Biochemist: The target is a bacterial DUF4180 domain-containing protein, or possibly one domain of it: MKFIIHNLNNTSAIELLTDEKCFQSEQDALDLMANVDYQFNSRKIIVHKENVDENFFNLRTGLAGGILQKFTNYKVRLAIVGDFTNYSSKSFRDFMYESNKNKLIMFLPDLDTALKEFES

The starting binder is a nanobody of 119 residues: ELQLVESGGGLVQAGGSLTVSCAASGDVINIIYIGWSRQAPGKERELVAEILGKFLIYYADTVKGRFTISRDNAKNTLYLQMNSLKPEDTAMYYCAAQYKRGYETILHWGQGTQVTVSG

Folding the sequences together gives this model.
Amino acid sequence: MKFIIHNLNNTSAIELLTDEKCFQSEQDALDLMANVDYQFNSRKIIVHKENVDENFFNLRTGLAGGILQKFTNYKVRLAIVGDFTNYSSKSFRDFMYESNKNKLIMFLPDLDTALKEFES
Amino acid sequence: ELQLVESGGGLVQAGGSLTVSCAASGDVINIIYIGWSRQAPGKERELVAEILGKFLIYYADTVKGRFTISRDNAKNTLYLQMNSLKPEDTAMYYCAAQYKRGYETILHWGQGTQVTVSG
């Protein structure tokens, strides 16, 4: 598990670099938040959509809801970056829309967008 | 092996304060999170407060503003300062920690300390 540090005006955002899937479980999310906190004292995390386990995007599994609740509980901001334009599930689109409104957990098109959101 | 020993429970009147402690020993380096849960008679165990990593703190809504979790890393001791206690806070209070041993993630519980709030 490798991290890129993005130094912003008065904060840092931490990008996860991995060849493996992340968010396979709520435990994976806890481990990621703990690692970023221990190593960088940061609460702003960027992951790439292609590295997120596909069960996350199936709301029937409860995985997305459980993981995002952990981020909410600890007030850690998360950006998942990638192409979300082809999702056909209305429930997942509604989920993304509501999540993006609170700006704690965001589904964004690319890294630059995520960095702009974390600067504000 | 990780060992967790709670202390500091007791009987206190409503509106009072109490601090419970959890002394951790053994495999303390690999702790992912550590916190307090409680169980009242006839109820399910519920999470009260916890620390994830070094600085990430969660409180249950029922205790926000009244309880404070803290950690003394030099003593490997977790504290729960409980203020403005209510009869519904009466429970057995358990310290719990999650840690890694090799590829395993292990949840370890202490024996608990009783907190009883009268009035």

Where on the target is the site?

Structural biologist: It is mostly helical. The target's helices supply Gln27, Leu30, Asp31, Met33, Ala34, Asp37, Tyr38, Asn73 and Tyr74, and its loops add Asn41, Arg43 and Val76. All structures and binding outcomes here are computed predictions, not measurements. Residues are numbered sequentially along each chain, without an antibody scheme. Each variant is made from the incumbent, the best design so far, and compared with it.

Biochemist: Take the binder's Leu52 to Ile, in CDR2. How does predicted affinity change?

Structural biologist: The starting design has no reliable placement on the target, so Leu52 has no contacts to go by. Predicted affinity falls, and the start remains the incumbent. Isoleucine moves the side chain's branch closer to the backbone, but this variant cannot be placed either, which leaves the cause open.

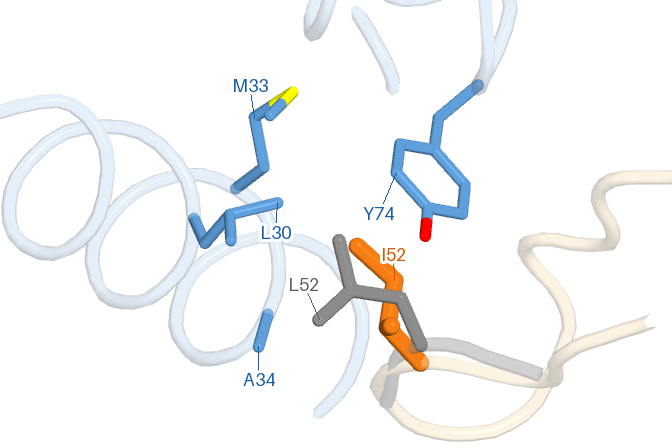
Leu52 to Ile, with the old side chain in gray, the new one in orange, and target residues Leu30, Met33, Ala34 and Tyr74 in blue. Each close-up shows one of several predicted models, with close polar atoms joined by dashes; the text follows the consensus of the predictions, so the two can differ.

Biochemist: Does the nanobody bind better with Leu56 to Lys, also in CDR2?

Structural biologist: Leu56's partners are just as uncertain in the starting design. No, it is predicted to bind worse. The swap puts a charge where there was only hydrocarbon, but without a trustworthy pose I cannot say what that charge meets.

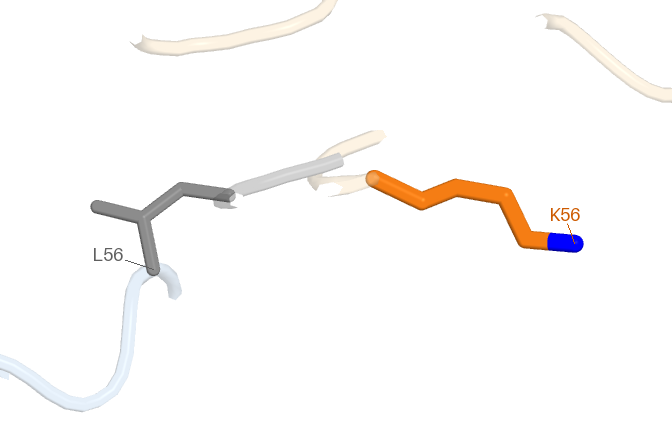
Leu56 to Lys, with the old binder laid onto the new pose and no target residue near enough to draw.

Biochemist: Is Glu50 to Arg, at the start of CDR2, a gain or a loss?

Structural biologist: I cannot assign contacts to Glu50 in this incumbent. The prediction is a loss, so glutamate stays. Arginine reverses the charge and lengthens the side chain, and either could matter, but the variant's position on the target is too uncertain to tell.

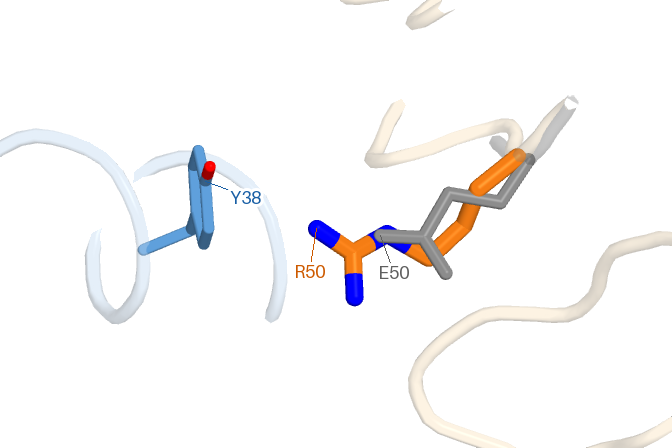
Glu50 to Arg near the target's Tyr38, with the old binder laid onto the new pose.

Biochemist: What happens to predicted affinity with Lys54 to Pro, in the middle of CDR2?

Structural biologist: Lys54 has no dependable partners. Predicted affinity drops, and the start is still the incumbent. Proline removes a positive charge, but also restricts the backbone and takes away its amide hydrogen. The pose remains unresolved, so no contact explains the drop.

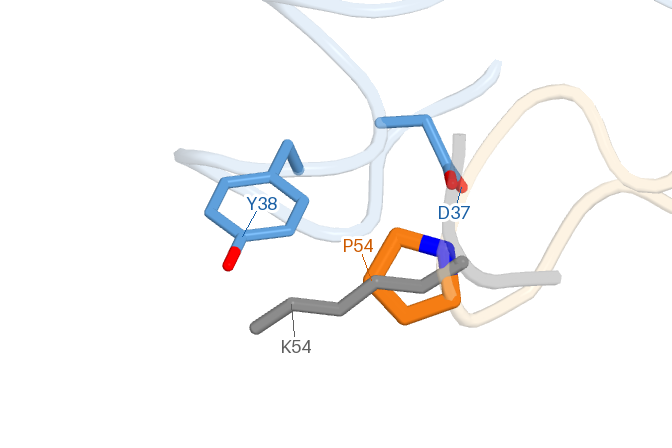
Lys54 to Pro, with the target's Asp37 and Tyr38.

Biochemist: Is binding better with Lys54 to Leu?

Structural biologist: We begin from the same unplaced lysine. Yes, predicted binding is far better, and this variant becomes the incumbent. The nanobody now takes a well-defined pose, in which Leu54 rests against the target's Tyr38 and makes a backbone hydrogen bond with its Asp37.

Leucine probably offers the aromatic ring a better nonpolar partner than lysine does. Losing the charge seems insufficient by itself, since proline loses it too. The position appears to favor a hydrophobic side chain on a backbone free to fit the target.

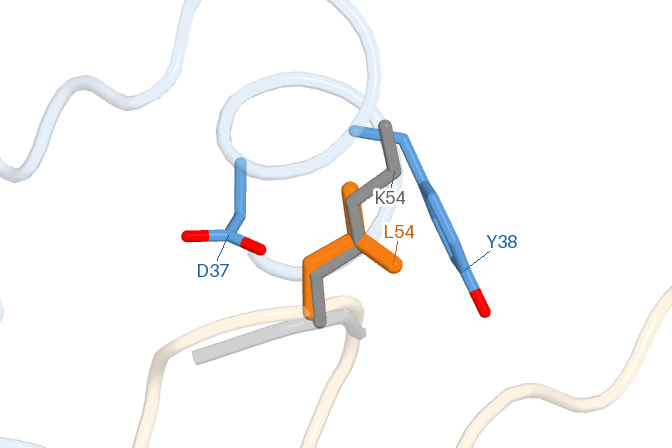
Lys54 to Leu, with the target's Asp37 and Tyr38.

Biochemist: With Leu54 carried forward, is Ile32 to Val in CDR1 a gain or a loss?

Structural biologist: Ile32 only grazes the target's Gln27, Leu30, Asp31 and Ala34. The swap is a predicted gain, and Val32 joins the incumbent. Valine brushes the same residues, so the contacts do not explain the improvement. It keeps the branched shape with one carbon fewer, which might let the loop sit more easily beside the helix.

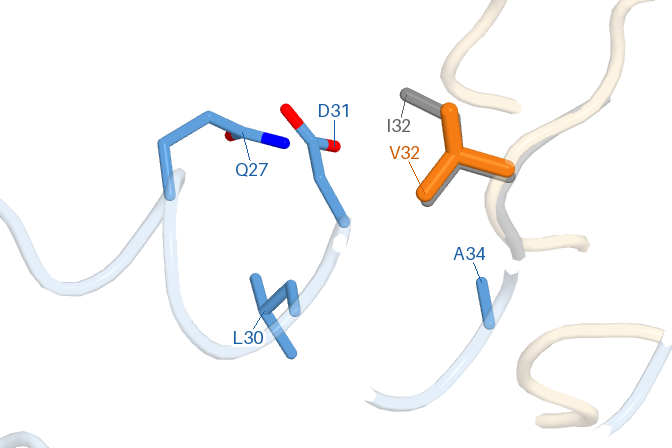
Ile32 to Val, with the target's Gln27, Leu30, Asp31 and Ala34.

Biochemist: Back in CDR2, describe the change in predicted affinity from Leu56 to Asn.

Structural biologist: In the incumbent, Leu56 nestles among the target's Met33, Asp37, Arg43, Tyr74 and Val76. Predicted affinity falls sharply, and the variant can no longer be placed reliably. Asparagine is close to leucine in size, so polarity is the likely problem. Methionine, tyrosine and valine make a largely nonpolar lining, where an amide would give up water and get little in return.

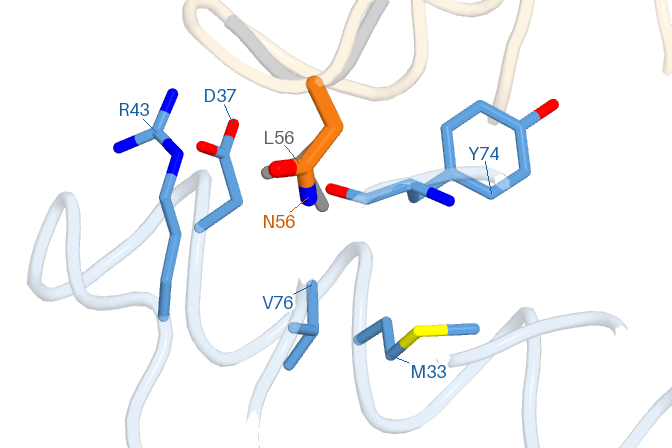
Leu56 to Asn, laid onto the earlier design's pose, with the target's Met33, Asp37, Arg43, Tyr74 and Val76.

Biochemist: That leucine has both the target's Arg43 and its Asp37 as neighbors. Does the nanobody bind better with Leu56 to Asp?

Structural biologist: No, it is predicted to bind far worse, and the defined pose is lost. A nearby arginine does not guarantee a useful salt bridge. Burying a carboxylate beside nonpolar groups is costly, and the target's Asp37 may repel it as well. Leu56 stays.

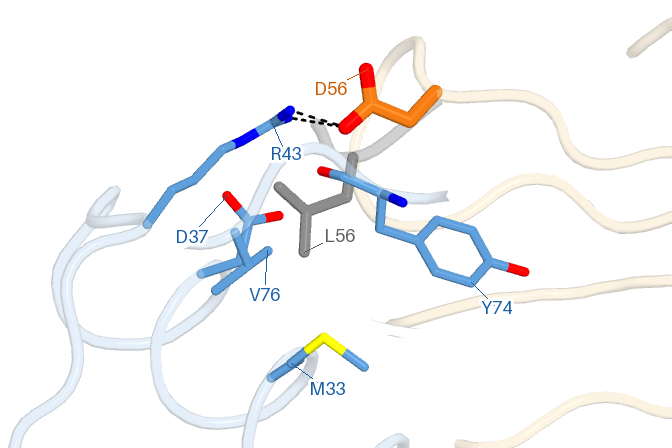
Leu56 to Asp, with the target's Met33, Asp37, Arg43, Tyr74 and Val76.

Biochemist: Would you call Tyr58 to His, further along CDR2, a gain or a loss?

Structural biologist: Tyr58 lies against the target's Asn73 and Tyr74. The computed result is a large loss, so the incumbent stands. Histidine keeps both partners, and the binder's Glu50 even picks up packing against the target's Tyr74. Those contacts do not account for the loss, which shows that touching the same residues need not mean fitting them equally well.

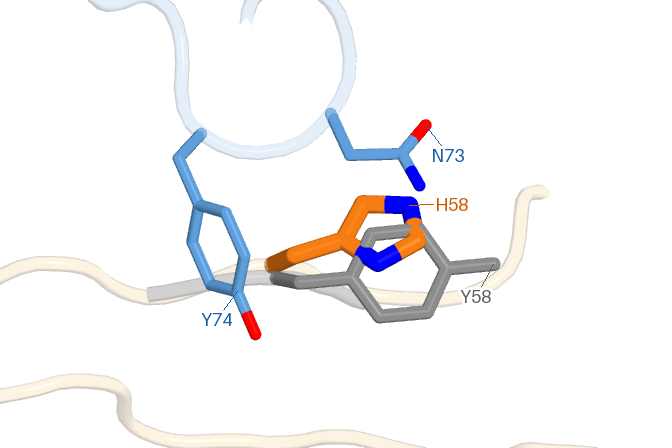
Tyr58 to His, with the target's Asn73 and Tyr74.

Biochemist: How does predicted affinity respond to Phe55 to His, in the same loop?

Structural biologist: Phe55 leans on the target's Asp37 and Asn41, and has backbone hydrogen bonds with its Asp37 and Arg43. Predicted affinity rises, and His55 is carried forward with Val32 and Leu54. Histidine preserves those interactions and adds hydrogen bonds to the target's Asp37 and Asn41.

The added bonds are the likely reason. This part of the site is polar, and an imidazole supplies a flat ring for packing along with nitrogens that can donate or accept hydrogen bonds, which a phenyl ring lacks.

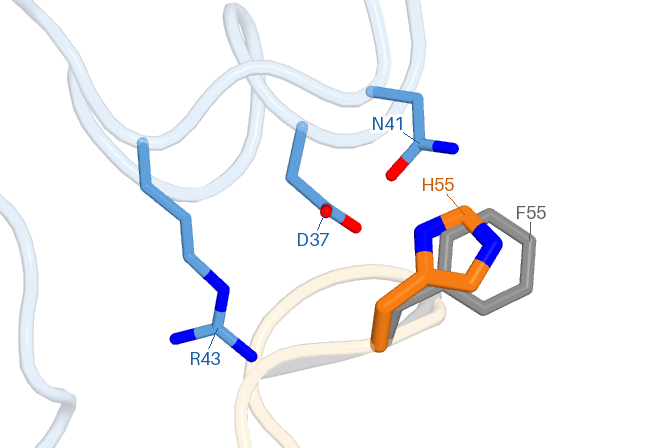
Phe55 to His, with the target's Asp37, Asn41 and Arg43.

Biochemist: Does Tyr33 to Leu, in CDR1, improve binding?

Structural biologist: Tyr33 makes only glancing contact with the target's Leu30. No, predicted binding is about the same, and the incumbent keeps its tyrosine. Leucine lightly touches the target's Leu30 and Tyr74. Neither side chain is closely engaged, which may be why the exchange matters so little.

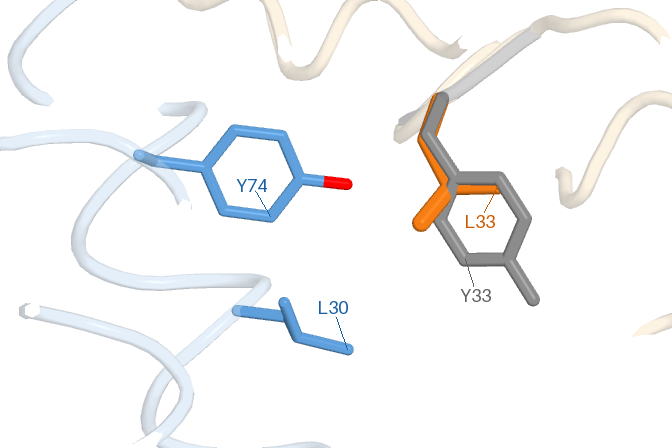
Tyr33 to Leu, with the target's Leu30 and Tyr74.

Biochemist: In CDR3, is Gln98 to Ser a gain or a loss?

Structural biologist: Gln98 forms a hydrogen bond with the target's Gln27. The prediction is a heavy loss, so glutamine is retained. Serine scarcely reaches that partner, and the bond disappears. The binder's Tyr33 now settles against the target's Leu30, and the binder's Thr105 against the target's Gln27, but this does not compensate. It seems that a polar group here also needs enough length to span the gap.

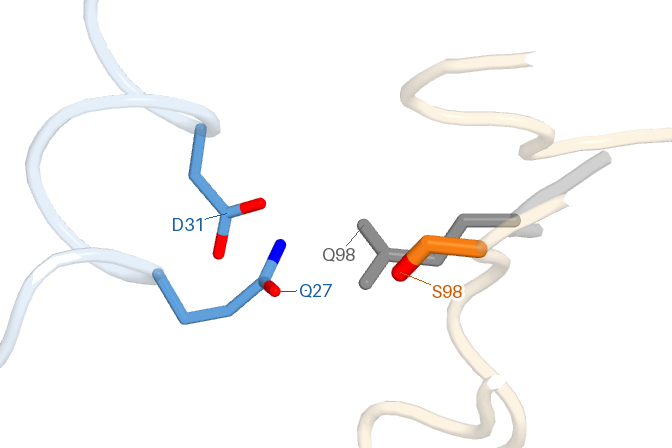
Gln98 to Ser, with the target's Gln27 and Asp31.

Biochemist: What does Ile29 to Leu, in CDR1, do to predicted affinity?

Structural biologist: Ile29 has no persistent contact with the target. Predicted affinity holds steady, and the incumbent is unchanged. Leucine finds no lasting partner either, so this looks like an exchange of similar side chains outside the working interface.

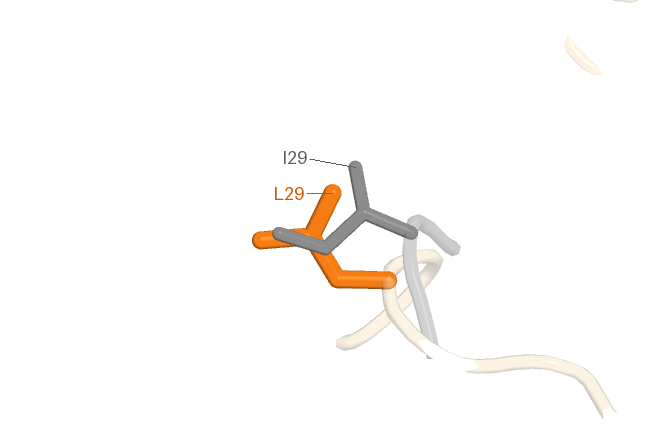
Ile29 to Leu, with no target residue near enough to draw.

Biochemist: Return to the binder's Tyr58, against the target's Asn73 and Tyr74. Is binding better with Tyr58 to Gln?

Structural biologist: No, modelled binding is about the same, and the swap is not adopted. Glutamine lies against both residues and adds a hydrogen bond to the target's Tyr74. An aromatic ring is apparently not essential here. The extra bond brings no net benefit, perhaps because it replaces one that the amide would otherwise make with water.

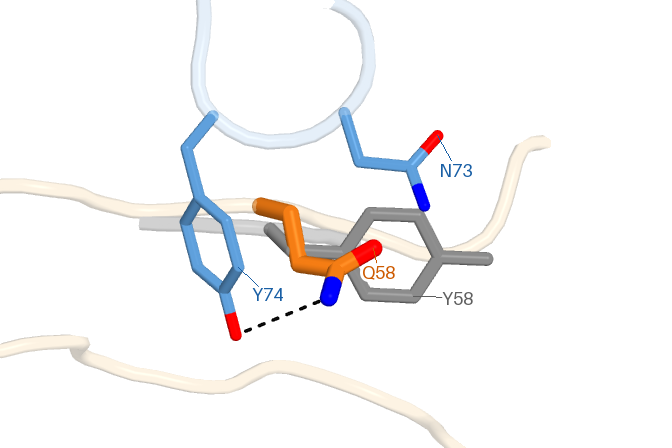
Tyr58 to Gln, with the target's Asn73 and Tyr74.

Biochemist: And the shorter amide, Tyr58 to Asn, facing that same pair: gain or loss?

Structural biologist: Neither, the prediction is a wash, and Tyr58 stays. Asparagine still meets the target's Asn73 and Tyr74, without glutamine's hydrogen bond. Since both amides are tolerated, smaller size or greater polarity alone cannot explain histidine's result here. The comparison is imperfect, though, because the His58 variant carries Phe55 and the amide variants carry His55.

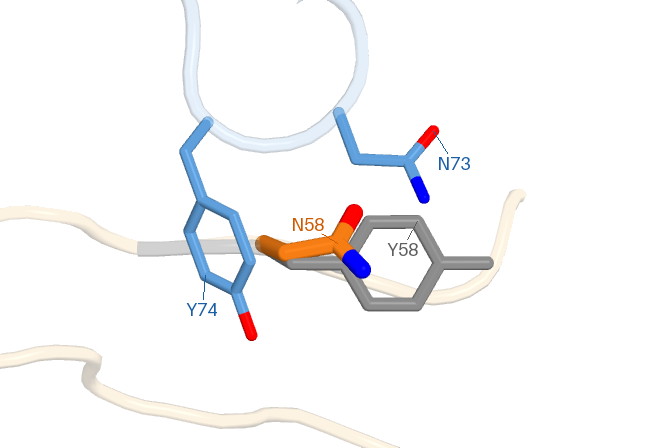
Tyr58 to Asn, with the target's Asn73 and Tyr74.

Biochemist: Describe the change in predicted affinity with Leu56 to His.

Structural biologist: Leu56 still sits among the target's Met33, Asp37, Arg43, Tyr74 and Val76. Predicted affinity falls steeply, no convincing pose remains, and the incumbent stands. A rigid, polar ring probably suits this largely nonpolar patch poorly. That reading fits lysine, asparagine and aspartate too, although no variant tests another hydrophobic side chain here.

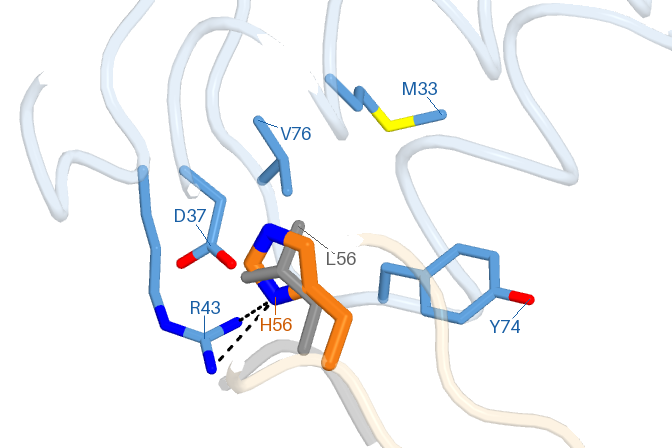
Leu56 to His, with the target's Met33, Asp37, Arg43, Tyr74 and Val76.

Biochemist: Which design ranks best overall?

Structural biologist: The one combining Ile32 to Val, Lys54 to Leu and Phe55 to His. It is predicted to bind far better than the start, and its interface is modelled with confidence. Its sequence is: ELQLVESGGGLVQAGGSLTVSCAASGDVINIVYIGWSRQAPGKERELVAEILGLHLIYYADTVKGRFTISRDNAKNTLYLQMNSLKPEDTAMYYCAAQYKRGYETILHWGQGTQVTVSG

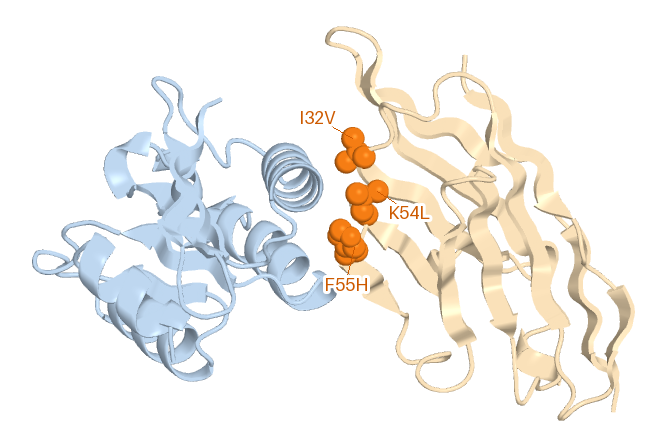
The whole final complex, with the target in pale blue, the binder in pale orange, and the side chains that differ from the start as orange spheres.

Biochemist: So what does this target want from a binder?

Structural biologist: The predictions favor an interface carried mainly by CDR2, with leucines on the nonpolar surfaces. The binder's Leu52 covers the target's Leu30, Met33, Ala34 and Tyr74. Its Leu54 meets the target's Tyr38, and its Leu56 fits beside the target's Met33, Tyr74 and Val76. Position 55 favors a ring that can hydrogen bond, with histidine engaging the target's Asp37 and Asn41. Backbone hydrogen bonds tie this stretch to the target's Asp37 and Arg43.

Polar links surround that core. The binder's Gln98 reaches the target's Gln27, and its Glu50 hydrogen bonds to the target's Tyr74. Its Lys100 forms a salt bridge with the target's Asp31, and its Ile31 a backbone hydrogen bond with the target's Tyr38, though no swap tests those two. Valine is preferred to isoleucine at binder position 32. There is latitude for leucine at 29 and 33, and for either amide at 58.

The predictions argue against polar or charged side chains at binder position 56, lysine or proline at 54, a short serine at 98 and histidine at 58. Isoleucine at 52 and arginine at 50 are also disfavored, though that evidence comes only from designs with uncertain poses.